# Shaping a minibinder for a GntR family regulator

A lone phenylalanine, in the company of leucines and charged side chains, marks the site considered here on a GntR family transcriptional regulator from Nocardioidaceae. All structures and binding effects below are computed predictions, not experimental findings.

Target: MRRRRPPRGPTARHRRRWPPALRGRRSPRGTGRRSGARETRPHPRRCPGLQNGAMAGPATPPKTPFTPLSVEHASTVSRVAAEIRRAVFEGELESGTPLREVALAESFGVSRPTVREALTVLVAEGLATREPHRGVMVATPRADSVRDVCRARWVLEGAGVLAWPEADDVRRARVRTTLDAYTAAVRSGEASYEELNERHLAFHVSLVELTGIQRLVQMAEALMDELRLALAQVERIDRNAHDEAGSHEGLVELLEAGRIDGPDGAHAFLRHHIEHAEVKIVEALGLE

Starting binder: DDEVERNLRELMRLLRRYFRNPSRRTRRRIFRFIRRRFGIEDLDDAIEVARLIKRYARRQGASPRTMLKINRFLFLFLVYMGNYFRDQQ

A model of the two together, with the target as the first chain:
Amino acid sequence: MRRRRPPRGPTARHRRRWPPALRGRRSPRGTGRRSGARETRPHPRRCPGLQNGAMAGPATPPKTPFTPLSVEHASTVSRVAAEIRRAVFEGELESGTPLREVALAESFGVSRPTVREALTVLVAEGLATREPHRGVMVATPRADSVRDVCRARWVLEGAGVLAWPEADDVRRARVRTTLDAYTAAVRSGEASYEELNERHLAFHVSLVELTGIQRLVQMAEALMDELRLALAQVERIDRNAHDEAGSHEGLVELLEAGRIDGPDGAHAFLRHHIEHAEVKIVEALGLE
Amino acid sequence: DDEVERNLRELMRLLRRYFRNPSRRTRRRIFRFIRRRFGIEDLDDAIEVARLIKRYARRQGASPRTMLKINRFLFLFLVYMGNYFRDQQ
């Protein structure tokens, strides 16, 4: 049996008290988060559907006042970023791995400035970090960041769940639709970890959409961006996607039955789910 | 020459097996094989060997799908070698 370094106490005994969800009130101003990803991140309503609009063909019009070649360069940058992102999600590139411009430029057959721009995209997405004198490396989730984000998720998603009785039919249907898309990807056995992660996070954002408050949805998207890597790593390591799909189905069934408040309602269910996710992420990744 | 050609043929066999059943352990073993058999002493050597591998695979008629897999493998190889030589300093 492999001897481990002693933990910081038997089970990471220090647990922060969970805030109660905000009930029927606007979110606290304390989130104040305006991540740079707001310009580079699609809204939940941005949808891949911008490209599925189809009526105008590919939706990549030239931008003014840009030069005509900007579209081709942006496409190359996006392709490089996508391949590195895929490798990170598949675990082929581990946390802390240096991402060196010279090696990457040669590997992709592109210029070093193109790689630099792709790495900037990945840093903005939270999948890489830029370190003085060390360059860019694959991001490493931090336990305190995971805990803080999960607790913020509880506030926003909890507000969404509590808003279910007042939410319109379109928003309620979107919660079911995003869950079904996640579950289908899980059941297919063919989805990449990146796809599973994206659909999983879209479901959680759909809960916040129930509030009808676009500012809160933007904040939830930013929070989910911060968790992308940690969640993808847990999904790959624990292979927990079927259990997650089942748990989320339980939550949505409670919502659809109108069982919102109380110890057996959707709100309490969600609280437990997020608390469990926090502990699971920190423990499964050894972030202590 | 003949030794290089032999090493490239052996590498292609290793890669075909790896592509059927990818694993981190197998990938790392192939990285070490490439480093040792091609006498790689720095990142510039690794880059030249990666170019050689790509050219060889194209000459052998690798399909576009196979070339994608080779390019992805070599991407990881160059990341590995960049870190290997930095850790040697």
């Amino acid at each position: 049996m492999r001897r481990r370094r002693p933990p910081r106490g038997p089970t990471a005994r220090h647990r922060r008290r969970w805030p109660p969800a905000l009930r029927g009130r606007r979110s606290p101003r304390g989130t104040g988060r305006r991540s740079g990803a707001r310009e580079t991140r699609p809204h939940p309503r941005r949808c891949p559907g911008l490209q599925n609009g189809a009526m105008a063909g590919p939706a990549t019009p030239p931008k003014t006042p840009f030069t005509p070649l900007s579209v081709e360069h942006a496409s190359t940058v996006s392709r490089v970023a996508a391949e590195i992102r895929r490798a990170v999600f598949e675990g082929e590139l581990e946390s802390g791995t240096p991402l060196r411009e010279v090696a990457l430029a040669e590997s992709f057959g592109v210029s070093r400035p193109t790689v630099r721009e792709a790495l900037t995209v990945l840093v903005a997405e939270g999948l890489a970090t830029r370190e003085p004198h060390r360059g860019v490396m694959v991001a490493t989730p931090r336990a305190d960041s995971v805990r803080d984000v999960c607790r913020a998720r509880w506030v926003l998603e909890g507000a969404g769940v509590l808003a279910w009785p007042e939410a319109d039919d379109v928003r309620r249907a979107r919660v079911r639709t995003t869950l079904d898309a996640y579950t289908a990807a899980v059941r297919s056995g063919e989805a990449s970890y990146e796809e599973l992660n994206e659909r999983h996070l879209a479901f959680h954002v759909s809960l916040v959409e129930l509030t009808g408050i676009q500012r809160l949805v933007q904040m939830a998207e930013a929070l989910m961006d911060e968790l992308r890597l940690a969640l993808a790593q847990v999904e790959r390591i624990d292979r927990n996607a079927h259990d997650e799909a089942g748990s989320h189905e339980g939550l949505v069934e409670l919502l659809e039955a109108g069982r919102i408040d109380g110890p057996d309602g959707a709100h309490a269910f969600l609280r437990h789910h997020i608390e469990h996710a926090e502990v699971k992420i920190v423990e499964a990744l050894g972030l202590e | 020459d003949d030794e290089v050609e032999r090493n490239l043929r052996e590498l292609m066999r290793l890669l075909r097996r790896y592509f059927r059943n990818p694993s981190r352990r197998t990938r790392r073993r192939i990285f070490r094989f490439i480093r040792r058999r091609f006498g790689i002493e720095d990142l510039d050597d690794a880059i030249e060997v990666a170019r050689l591998i790509k050219r060889y695979a194209r000459r052998q008629g690798a399909s576009p799908r196979t070339m994608l897999k080779i390019n992805r493998f070599l991407f990881l190889f160059l990341v590995y070698m960049g870190n290997y030589f930095r850790d040697q300093q």

The 89-residue binder met the target mainly through helix 4, with support from helices 2 and 3. Each design was built on, and compared with, the best so far, called the parent. Residues belong to the binder unless identified as the target's.

## Design 1: R28Y/F75M

R28, in helix 2, made no lasting contact. F75, in helix 4, lay against target I84, A87, L93, L104, S107 and F108, with a backbone hydrogen bond to that serine. When R28Y/F75M was introduced, predicted binding improved greatly, and this design became the parent.

M75 touched only target L104, S107 and F108, and Y28 stayed free. The binder shifted: L43 reached target V102 and N83 hydrogen-bonded to the backbone of target P98, while R51 lost its packing on target E106 and K54 its bond to target S107. Flexible methionine may have allowed better seating, although neither mutation was tested alone.

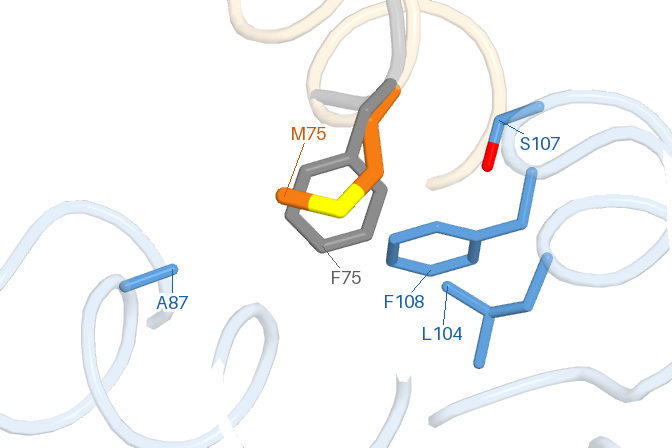
F75M beside target A87, L104, S107 and F108, with the old side chain gray, the new one orange and target residues blue. Each close-up shows one of several predicted models, with close polar atoms joined by dashes; only those that persist from model to model count as bonds in the text.

## Design 2: E5I/R27L/Y28L

R27, in helix 2, grazed target G91 and E92, whereas Y28 and helix 1 residue E5 had no steady partner. Against the target, the variant was predicted to perform worse than the parent.

The binder moved, and none of the new side chains engaged the target. Losing a positive charge near target E92, or exposing hydrophobic groups to water, may have contributed.

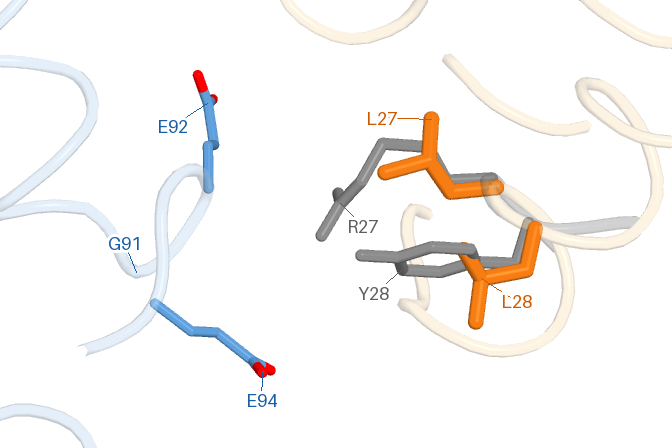
R27L/Y28L with target G91, E92 and E94.

## Design 3: E5Y/D45E/I47Y

In helix 3, I47 rested against target E106, while D45, like E5, lay outside the interface. Placed in the parent, these mutations appeared strongly unfavorable to modelled binding.

Y47 touched target A103 and E106, Y5 reached target P19 and L22, and F38 met target W18, but L43 left target V102. The contacts do not explain so large a loss, though they show that additional packing need not help.

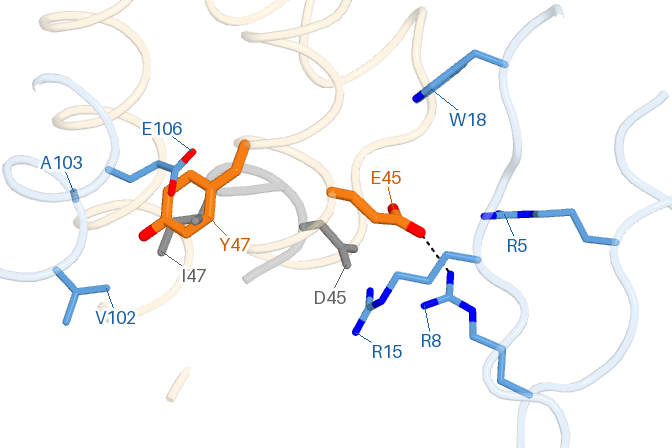
I47Y/D45E with target residues including W18, V102, A103 and E106.

## Design 4: Y56F/L78Y/R86T

Y56, in helix 3, had no stable contact. In helix 4, L78 touched target A103, E106 and S107, and R86 lay against the like-charged target R100. As a result of the mutations, predicted affinity was essentially neither gained nor lost, and the parent was kept.

Y78 and T86 retained the same partners, F56 found none, and L43 slipped off target V102. Position 78 apparently had room for a ring, and removing the charge repulsion brought no net benefit in this combination.

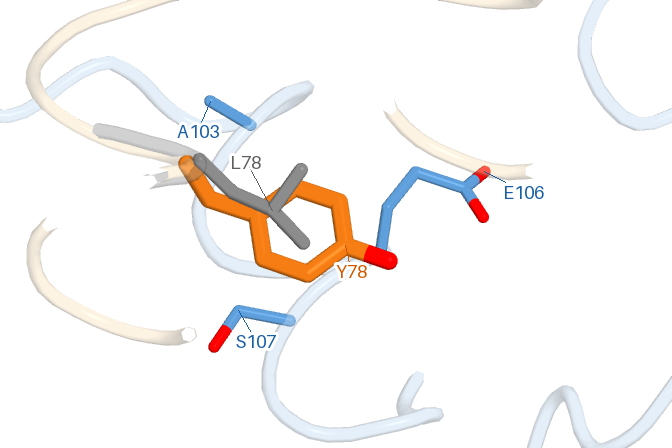
L78Y with target A103, E106 and S107.

## Design 5: R24H/N83M

R24, in helix 2, formed a salt bridge with target E94. N83, in helix 4, hydrogen-bonded to the backbone of target P98. With both mutations in place, the binder was expected to bind far worse.

Both new residues still touched their partners, but the polar bonds disappeared, as did the contact between L43 and target V102. Histidine is mostly uncharged and methionine's side chain cannot donate a hydrogen bond, so packing alone probably held these target loops poorly.

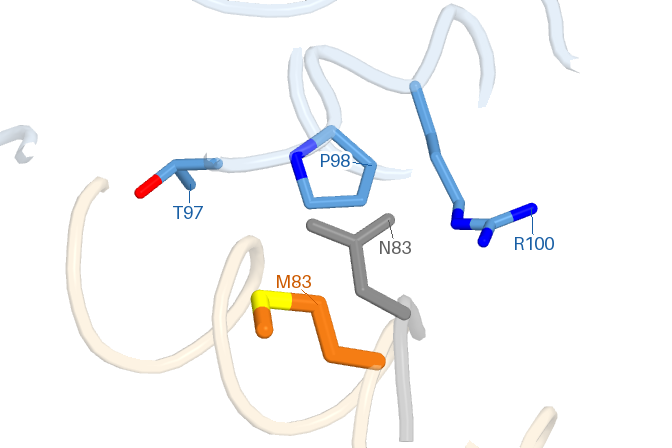
N83M with target T97, P98 and R100.

## Design 6: Y28H/R59N/R72K

Neither Y28 nor helix 3 residue R59 held the target. R72, in helix 4, formed a salt bridge with target E83 and lay against target R86 despite their like charges. The mutations made predicted binding much weaker.

The variant could not be placed reliably on the target. Lysine keeps the charge but lacks arginine's reach and broad hydrogen-bonding group, which may have mattered, although the other mutations could share the blame.

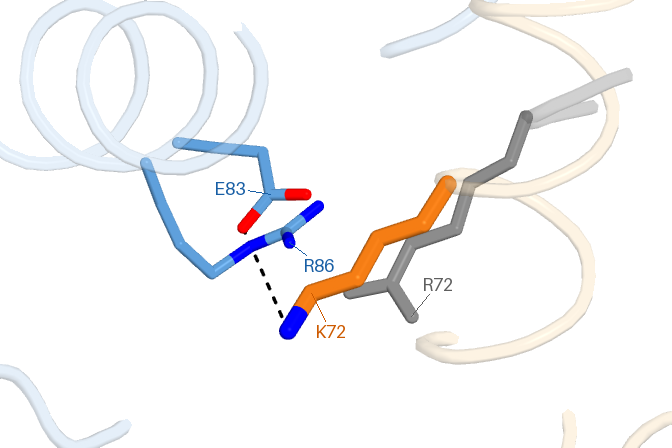
R72K with target E83 and R86.

## Design 7: G39W/L76E

G39 occupied a loop without steady target contact, and L76, in helix 4, nestled against target E92 and L93. When G39W/L76E was introduced, computed binding weakened sharply.

No dependable arrangement of the complex emerged. A glutamate would plausibly be repelled by target E92 and pack poorly on target L93, but replacing glycine could also have strained the binder's loop.

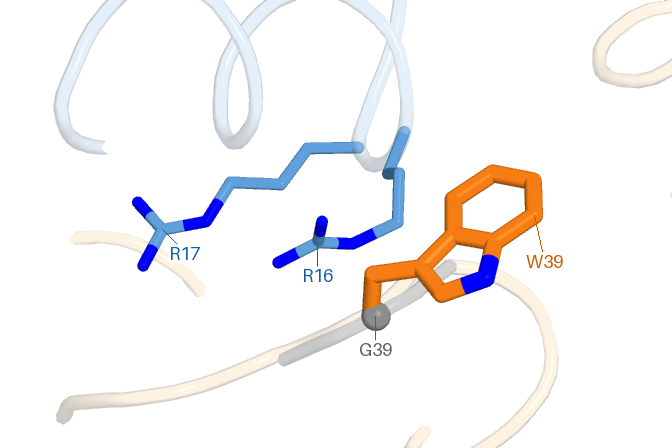
G39W with target R16 and R17.

## Design 8: F38V/R59F

Neither F38, in helix 2, nor R59 touched the target consistently. In the predictions, the variant performed on par with the parent, which was retained.

After a shift, V38 met target W18, V4 target R17, R27 target E92 and L52 target P19, while F59 remained free. These added contacts, mostly near the target's N-terminus, seemed to be worth little.

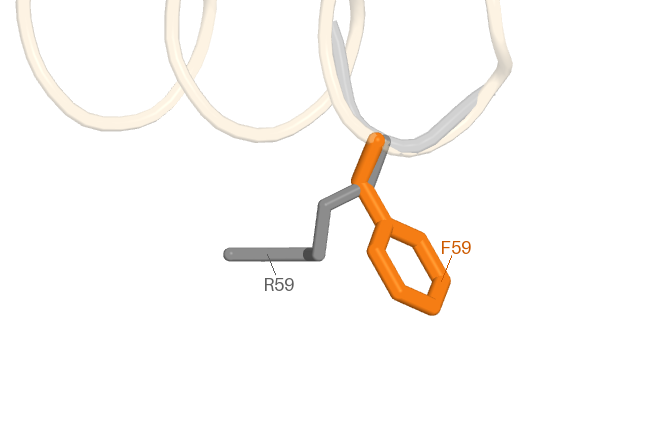
R59F, with no target residue near enough to draw.

## Design 9: E48T/R72M

E48, in helix 3, had no regular partner, while R72 paired with target E83. The mutations seemed highly unfavorable to predicted binding.

The binder's position became too uncertain to assign contacts. Methionine is long but cannot form a salt bridge, so losing the link to target E83 was a likely, though not isolated, cause.

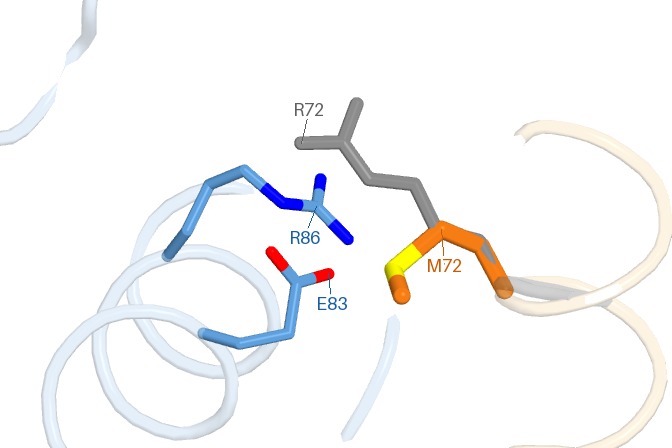
R72M with target E83 and R86.

## Design 10: R59N/M75Y

R59 lay off the interface, whereas M75 fitted against target L104, S107 and F108. As a result of R59N/M75Y, much predicted affinity was lost.

No trustworthy binding geometry was found. Designs with phenylalanine or tyrosine at position 75 both trailed their methionine counterpart, suggesting that this patch accommodates rigid rings poorly. However, R59N had now appeared in two much weaker designs and could not be excluded.

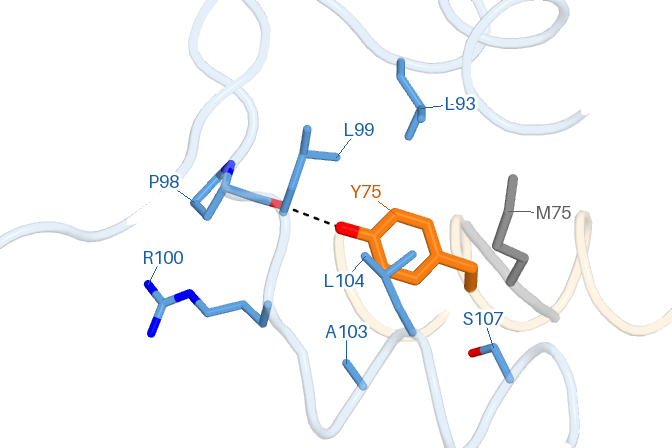
M75Y with target residues including L93, L104 and S107.

## Design 11: G39E/R86Y/D87E

G39 and helix 4 residue D87 made no persistent contact, and R86 still faced target R100. With these mutations in place, the binder was predicted to bind better, and it became the new parent.

The binder shifted, with Y86 against target R100 and neither glutamate engaged. An aromatic ring can pack favorably on arginine without charge repulsion, which might explain why this design gained where the threonine design had not. The glutamates may also have helped indirectly.

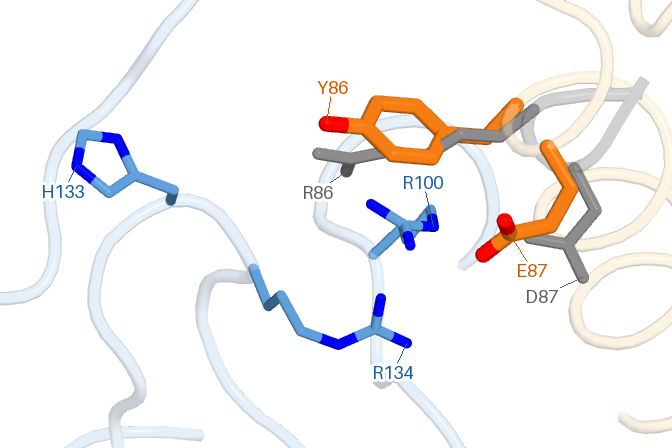
R86Y/D87E with target R100, H133 and R134.

## Design 12: R24N/I47Y

R24 formed its salt bridge with target E94, and I47 touched target E106. R24N/I47Y made modelled binding little different, so the parent stayed.

N24 hydrogen-bonded to target E94 and the backbone of target G91, perhaps compensating for the salt bridge. Y47 added target A103, R27 bonded to the backbone of target E92, and L52 met target W18, while R72 lost its packing on target E83. Tolerance of I47Y here suggested that it had not caused the loss in design 3 alone.

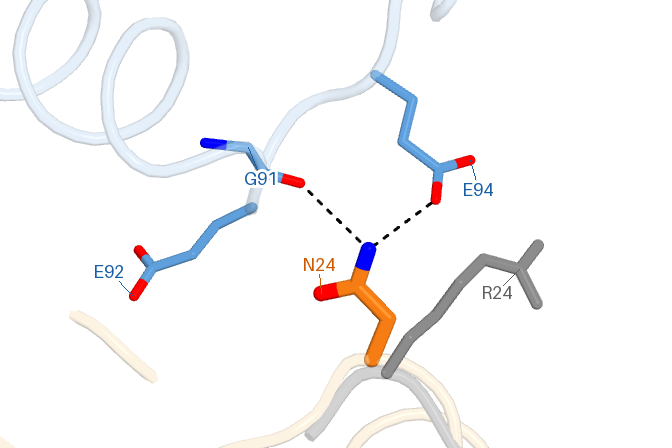
R24N with target G91, E92 and E94.

## Design 13: R72Y/Y86Q

R72 contacted target E83 and R86, and Y86 leaned on target R100. The variant's predicted performance fell far below the parent's.

The complex could not be modelled with confidence. Removing a salt bridge and an aromatic contact together may have loosened helix 4 at both ends of its binding face.

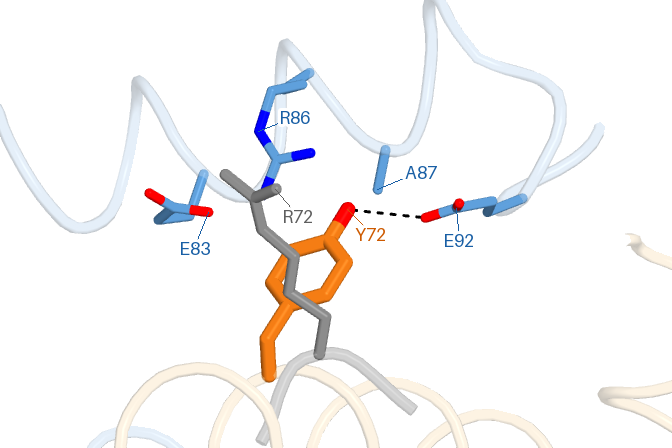
R72Y with target E83, R86, A87 and E92.

## Design 14: E48F/R72E/N83M

E48 was unengaged, R72 paired with target E83, and N83 hydrogen-bonded to target R100 and the backbone of target P98. In the parent, these mutations appeared very unfavorable to computed binding.

The binder's placement was again unresolved. E72 would probably repel target E83, and M83 could not supply asparagine's hydrogen bonds.

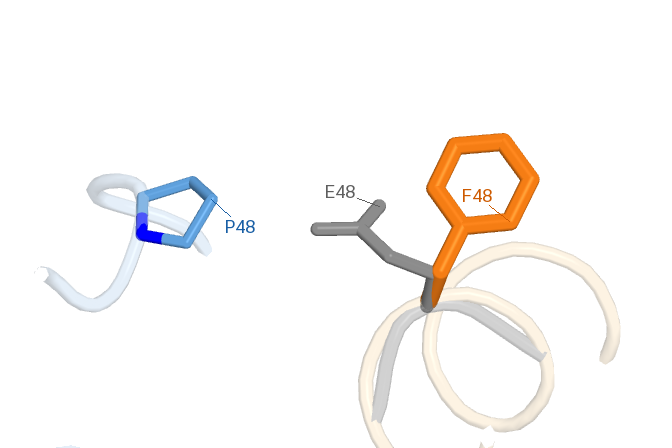
E48F with target P48.

## What the target wants from a binder

Design 11 was the best overall, carrying R28Y/G39E/F75M/R86Y/D87E, and was predicted to bind far better than the start.

Final binder: DDEVERNLRELMRLLRRYFRNPSRRTRYRIFRFIRRRFEIEDLDDAIEVARLIKRYARRQGASPRTMLKINRFLMLFLVYMGNYFYEQQ

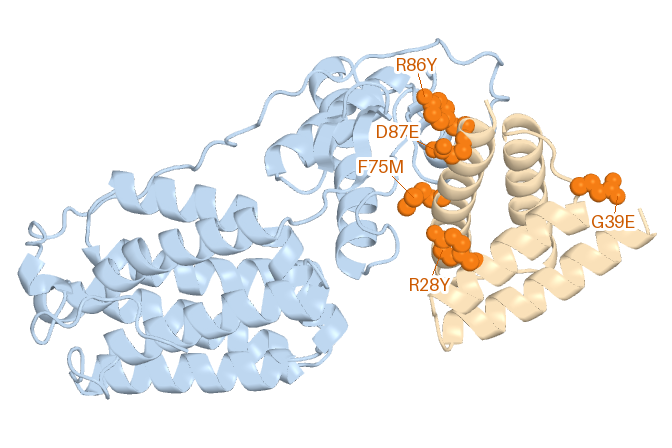
The final complex, with the target pale blue, the binder pale orange and side chains that differ from the start as orange spheres.

The predictions favor an interface carried by helix 4. At its center, flexible M75 meets target L104, S107 and F108, flanked by hydrophobic L76, L78 and V79. Around this core, they favor arginine at 72 for target E83, hydrogen-bonding asparagine at 83 for target P98 and R100, and tyrosine at 86 against target R100. Position 24 appears to need a salt bridge or hydrogen bond to target E94, while L43, I47 and R51 cover target V102 and E106.

The predictions argue against replacing R72, even with lysine, and against a ring at 75, an acid at 76 or methionine at 83. Extra contacts near the target's N-terminus brought no predicted gain. Because every design combined mutations, each single-position preference remains an inference.